Interviewer: The target is a putative quorum-sensing-regulated virulence factor from Alistipes, possibly a single domain of it.

Target sequence: MRLTKTSIMPYGKYQGKPMSSVPADYLLWLRENKKCSPLVANYIDDNLSDLKKDAEQADRMRDNRRIMRSMYK

Starting nanobody, numbered sequentially: QVQLVESGGGLVQAGGSLRLSCAASGFTSRINFMAWYRQAPGKEREWVAAINSRTGLTRYADSVKGRFTISRDNAKNTVYLQMNSLKPEDTAVYYCNVQIIISELIALTYWGQGTQVTVSA

The predicted pose of the binder on its target:
């Protein structure tokens, strides 16, 4: 049986959280660096386009916050 | 054979407390995670809390952090959810969930029948 978005992340920094709540950039990093089991890798591959979209949006928001914080007062 | 039986649900006023129990029986493999999910009318089932059955590591949804506590009986496959400071938005059917990783490719998941929690204003 494959992991779904409601399944529990089985290991690592985000173990115990639902797969849908694991940060997309973290999952993509695991896949790109071969740091995940086939079980987790299959989930990432099944959701790849959504994960890439979510990771790109997260990057934009992180950059916006960094720019805002660099403004003093 | 394999059974998950929830209990402890009911009607409570906002600000009140309830304790849910889930008894797991008939499992022949070591359980990896036990968790609680909930489903409110018209909404998708959402994760609430989980416990790693081996290490005791706990995780909570942001909406329940500080109000709910997941725990496990060390001697048996029973998980609890202590729910304090209940709000009307906590109203849902609460489901027990068990996840077992039996190989690098296969996870098994099991659900209970659910127990209703209703929080009145």
């Amino acid at each position: 049986m494959r992991l779904t978005k409601t399944s529990i992340m089985p290991y690592g920094k985000y173990q115990g959280k639902p797969m849908s709540s694991v940060p997309a950039d973290y999952l993509l990093w695991l896949r790109e660096n071969k740091k995940c089991s086939p079980l987790v890798a299959n989930y990432i591959d099944d959701n790849l386009s959504d994960l890439k979209k979510d990771a790109e949006q997260a990057d934009r928001m992180r950059d916006n916050r960094r720019i805002m914080r660099s403004m003093y007062k | 054979q394999v059974q998950l039986v929830e209990s402890g649900g009911g009607l409570v006023q906002a600000g009140g407390s309830l304790r849910l129990s889930c008894a797991a029986s008939g499992f022949t493999s070591r359980i990896n995670f036990m968790a609680w999910y909930r489903q409110a009318p018209g909404k998708e089932r959402e994760w609430v809390a989980a416990i790693n059955s081996r290490t005791g590591l706990t995780r909570y949804a942001d909406s329940v952090k500080g109000r709910f506590t997941i725990s496990r009986d060390n001697a048996k496959n029973t998980v609890y959810l202590q729910m304090n400071s209940l709000k009307p938005e906590d109203t849902a059917v609460y489901y027990c969930n068990v996840q077992i990783i039996i190989s690098e490719l296969i996870a098994l998941t099991y659900w209970g029948q659910g127990t209703q929690v209703t929080v009145s204003a």

Designer: All structures and binding effects here are predicted by computer, not measured.

Interviewer: How does Q99Y/L105T fare?

Designer: It scores below the starting design. In the binder's CDR3, Q99 packs against target I8 and hydrogen-bonds to its backbone, while L105 rests on target P38. The mutant cannot be placed reliably, so its contacts are unknown, and either swap could be responsible.

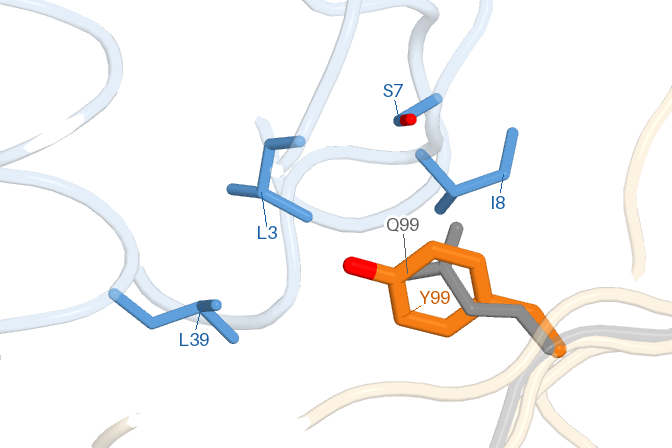
Q99Y near target L3, S7, I8 and L39, with the old side chain gray, the new one orange and target residues blue. In every panel, a dashed line is a polar contact in that particular model; the text goes by what most predictions agree on, which may be fewer bonds.

Interviewer: What about F33L/R59L?

Designer: Predicted binding is reduced. The binder's F33, in CDR1, covers target I8, P10, Q15 and G16, and its R59, in CDR2, hydrogen-bonds to the backbone of target K13 and Q15. Leucines offer neither the ring nor the donors, and no clear binding mode emerges.

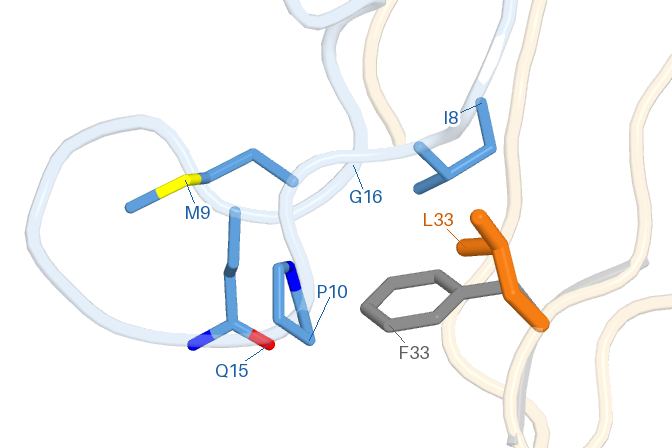
F33L overlaid on the earlier pose, beside target I8, P10, Q15 and G16.

Interviewer: And L57V/A107R?

Designer: The pair is predicted to be damaging. Binder L57 in CDR2 lies against target Q15, and A107 in CDR3 against target L39. Valine shortens one side chain and arginine brings charge to a nonpolar contact, but with the pose uncertain, both explanations are guesses.

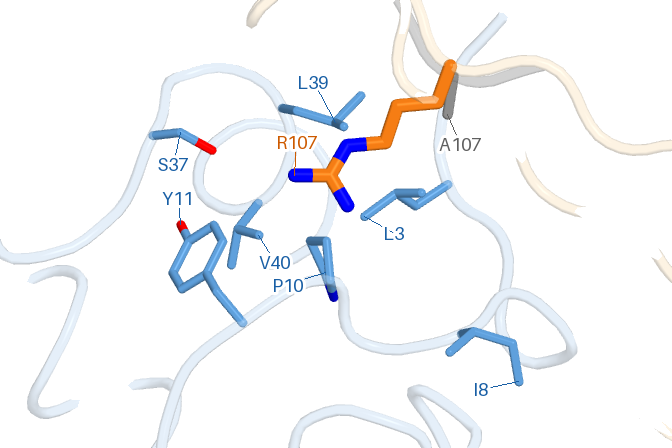
A107R superimposed on the earlier pose, near target L3, I8 and L39.

Interviewer: What happens with R59L/I106P?

Designer: It is inferior by the score, with no dependable pose. Leucine again gives up binder R59's backbone hydrogen bonds. Binder I106 only grazes target M1 and L39, but proline could reshape CDR3, so arginine's loss cannot take all the blame.

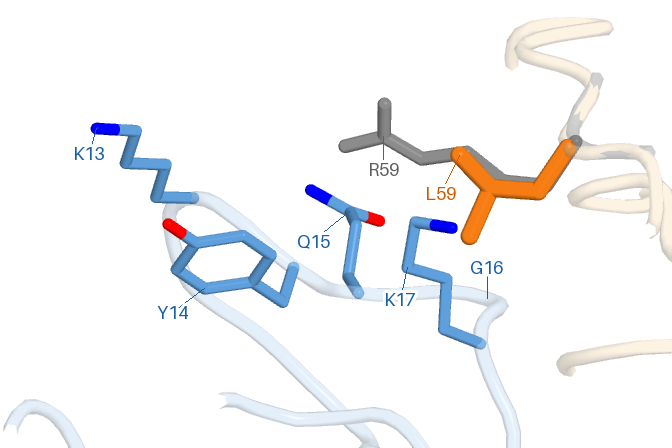
R59L set on the earlier pose, alongside target K13 through K17.

Interviewer: How about F33M/N52L?

Designer: That is predicted to be harmful. Methionine replaces the binder's flat ring with a flexible chain, and leucine cannot make the hydrogen bond from N52 in CDR2 to target Q15. Where this mutant sits is unresolved.

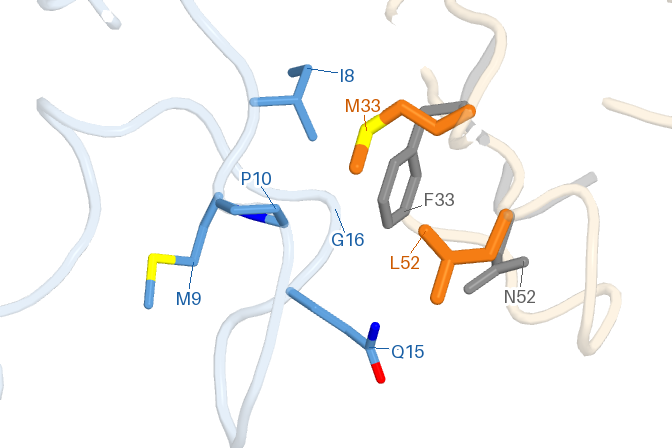
F33M and N52L with target I8, P10, Q15 and G16.

Interviewer: And F33N alone?

Designer: It scores below the start, again without a convincing pose. Small, polar asparagine probably cannot replace the ring's packing over target I8 and P10.

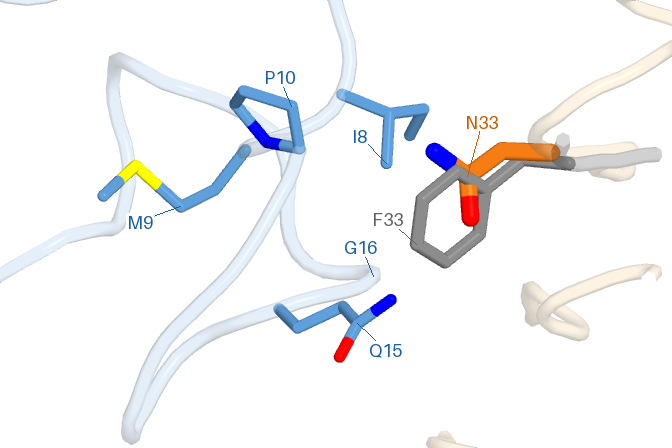
F33N next to target I8, P10, Q15 and G16.

Interviewer: What does F33W do?

Designer: Predicted binding is improved, and this becomes the working design. Tryptophan keeps the packing against target I8, Q15 and G16 and hydrogen-bonds to the backbone of target P10. Its indole combines a broad face with an NH donor that phenylalanine lacks, which plausibly explains the gain.

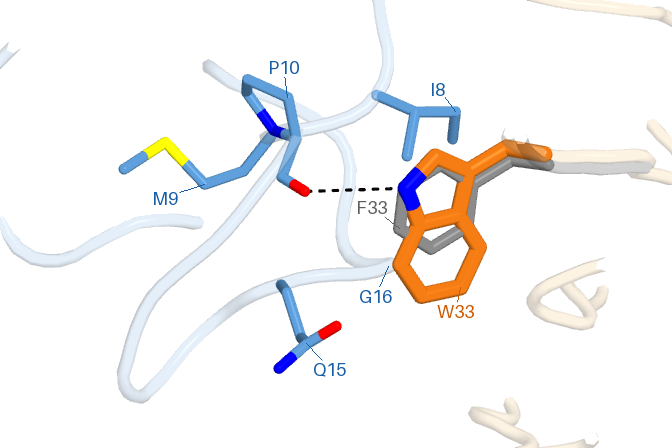
F33W beside target I8, P10, Q15 and G16.

Interviewer: What about W33Q?

Designer: It scores far below the working design and has no trustworthy pose. Glutamine can also donate a hydrogen bond, so a donor without the ring seems insufficient.

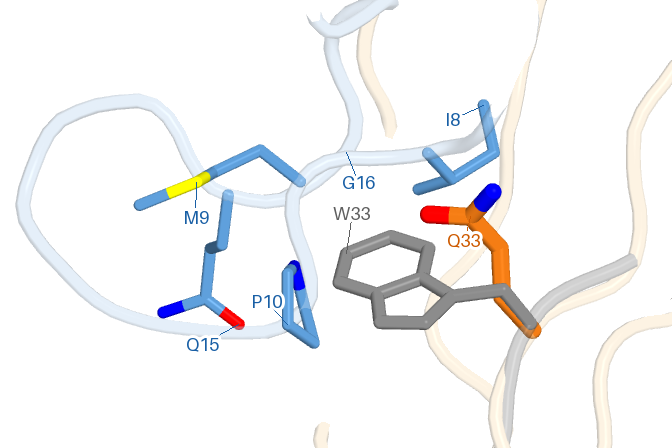
W33Q overlaid on the earlier pose, near target I8, P10, Q15 and G16.

Interviewer: And W33Y/A107V?

Designer: This is predicted to be highly damaging. Tyrosine is aromatic, but smaller than tryptophan, with its donor placed differently. Valine adds bulk where binder A107 meets target L39. The placement is too uncertain to tell their effects apart.

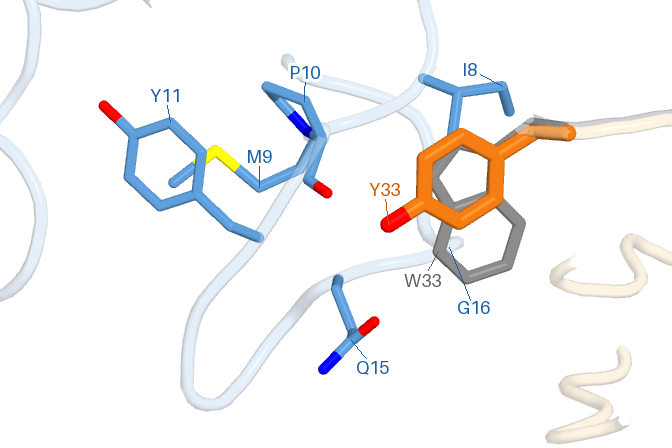
W33Y placed on the earlier pose, among target I8, P10, Y11 and Q15.

Interviewer: How does W33L/L57K compare?

Designer: It is far inferior by the score. The binder loses the indole and its bond to target P10, and gains a positive charge where L57 meets target Q15. No reliable complex shows which matters more.

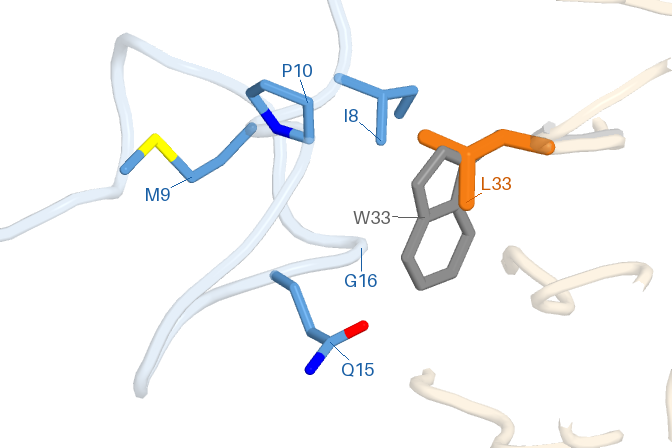
W33L superimposed on the earlier pose, facing target I8, P10, Q15 and G16.

Interviewer: What of A50L/I101F?

Designer: Predicted binding is greatly reduced. Binder A50 in CDR2 sits against target G16, and I101 in CDR3 against target P10 and L39. Both swaps add volume, so crowding is plausible, though the mutant's position is unclear.

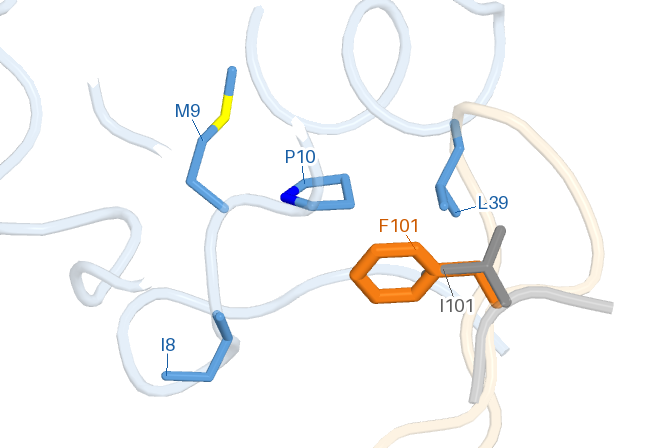
I101F set on the earlier pose, near target I8, P10 and L39.

Interviewer: And W33Y/E104D?

Designer: It scores below the working design, with no settled pose. Besides losing the indole, the binder shortens E104 in CDR3, which packs against target P38 and shares a main-chain hydrogen bond with target L39. The contacts don't explain why the drop is smaller than for W33Y/A107V.

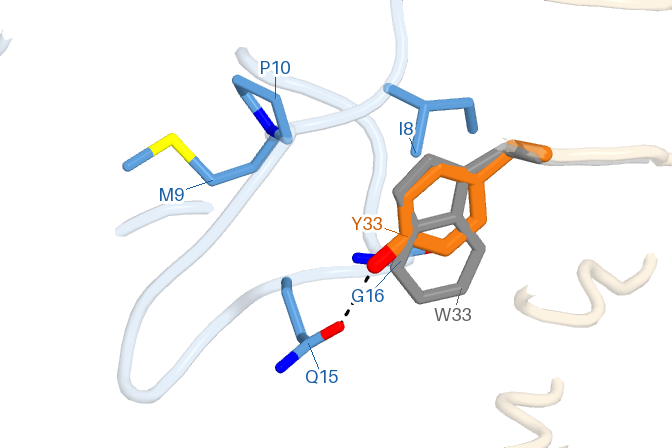
W33Y with target I8, P10, Q15 and G16.

Interviewer: What does W33L do by itself?

Designer: It is predicted to be very harmful, and the pose becomes uncertain. Hydrophobicity alone apparently cannot replace the indole's broad packing and its bond to target P10. This swap could be enough to explain the fall with W33L/L57K.

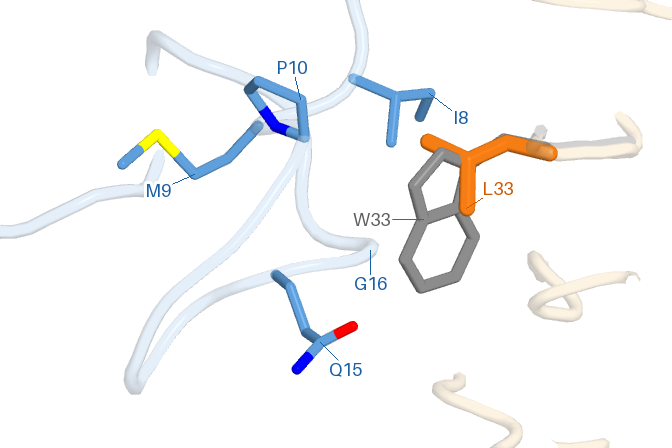
W33L overlaid on the earlier pose, next to target I8, P10, Q15 and G16.

Interviewer: How about A35F/E104L?

Designer: The mutant is inferior by the score. Binder A35 in CDR1 just brushes target I8, yet there may be no room for a ring. Leucine could in principle keep E104's main-chain bond to target L39, but no credible pose shows whether it does.

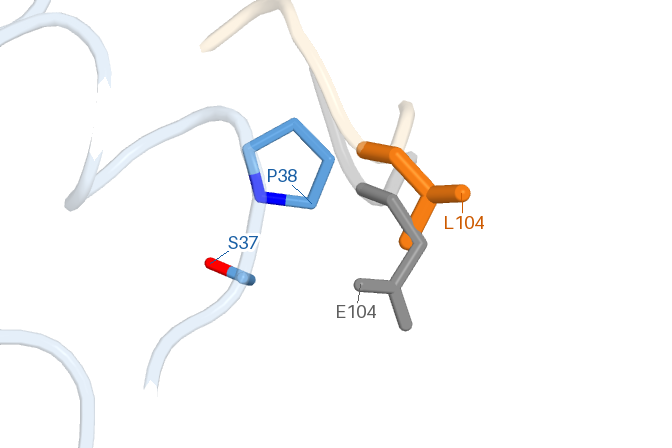
E104L beside target S37 and P38.

Interviewer: And L57F/T109E?

Designer: The pair is predicted to be advantageous and joins W33 in the working design. Binder F57 lies against target Q15, as leucine did. In CDR3, T109 has no consistent partner at this stage, whereas the longer glutamate packs against target S7 and hydrogen-bonds to it. A carboxylate suits a serine hydroxyl, though neither swap is tested alone. Elsewhere, binder A35 gains packing on target I8 while Q99 loses it, and binder R59 comes near the like-charged target K17.

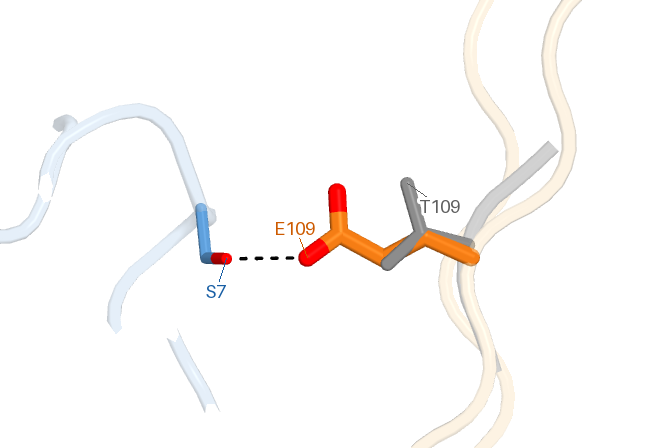
T109E with target S7.

Interviewer: What happens with I106Y/A107V?

Designer: It scores above the working design, and both swaps carry forward. Binder Y106 only skims target M1 and L39, like isoleucine before it. V107 keeps the main-chain hydrogen bond that alanine now makes to target M1, and extends its packing from target L39 to M1, R2 and L3. Binder W33, Q99 and I101 also pick up packing on target P10, I8 and L39, respectively. Valine seems to fill a largely nonpolar space, but its share is not isolated. Its presence here suggests that tyrosine is the main problem in W33Y/A107V, though the backgrounds differ.

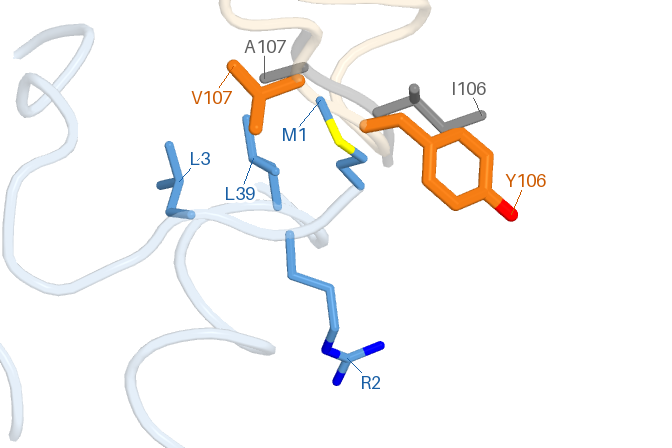
A107V and I106Y near target M1, R2, L3 and L39.

Interviewer: What about W33L in this background?

Designer: Predicted binding is sharply reduced, with no well-defined pose. The newer contacts apparently cannot make up for losing the binder's indole across target I8, P10, Q15 and G16.

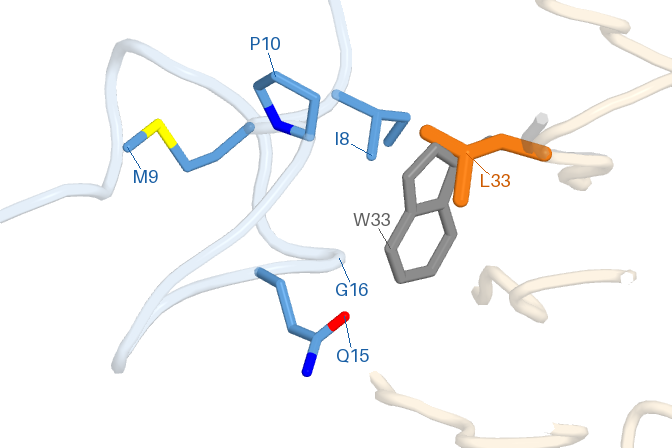
W33L placed on the earlier pose, beside target I8, P10, Q15 and G16.

Interviewer: And L108F?

Designer: It is predicted to be harmful. Binder L108 in CDR3 has no lasting contact with the target, and phenylalanine only grazes target M1. The contacts don't account for the decline.

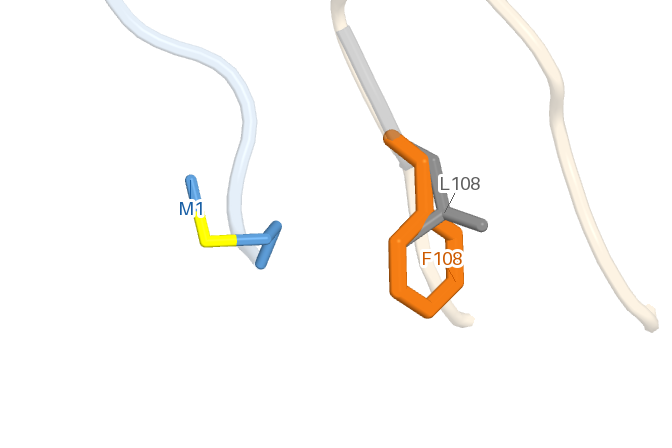
L108F near target M1.

Interviewer: Which design comes out best overall?

Designer: The one carrying F33W/L57F/I106Y/A107V/T109E. It scores far above the start, with moderate confidence in its predicted interface.

Its sequence is: QVQLVESGGGLVQAGGSLRLSCAASGFTSRINWMAWYRQAPGKEREWVAAINSRTGFTRYADSVKGRFTISRDNAKNTVYLQMNSLKPEDTAVYYCNVQIIISELYVLEYWGQGTQVTVSA

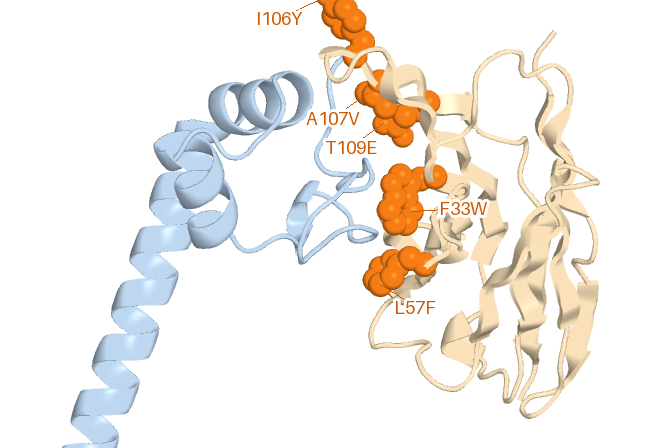
The whole final complex, with the target pale blue, the binder pale orange and side chains that differ from the start as orange spheres.

Interviewer: What does this target want from a binder?

Designer: The predictions favor, most clearly, tryptophan at binder position 33, covering the target's loop residues I8, P10, Q15 and G16 and bonding to the P10 backbone. Around it, they favor keeping polar side chains that reach the target's backbone: Y37 to T6, R59 to K13 and Q15, and Q99 to I8. Binder W47 supplies aromatic packing on target K17 and P18.

At the target's helical P38 and L39, they favor the binder's aliphatic I101, L105 and V107, with main-chain bonds from E104 to target L39 and from V107 to target M1. A glutamate at 109 reaching target S7 and a ring at 57 against target Q15 are favored together, just as V107 is favored alongside Y106.

The predictions argue against smaller or nonaromatic residues at binder position 33, and against phenylalanine at 108. On weaker evidence, from paired swaps only, they also discourage large side chains at 35, 50, 99 and 101, leucine at 59, proline at 106 and arginine at 107.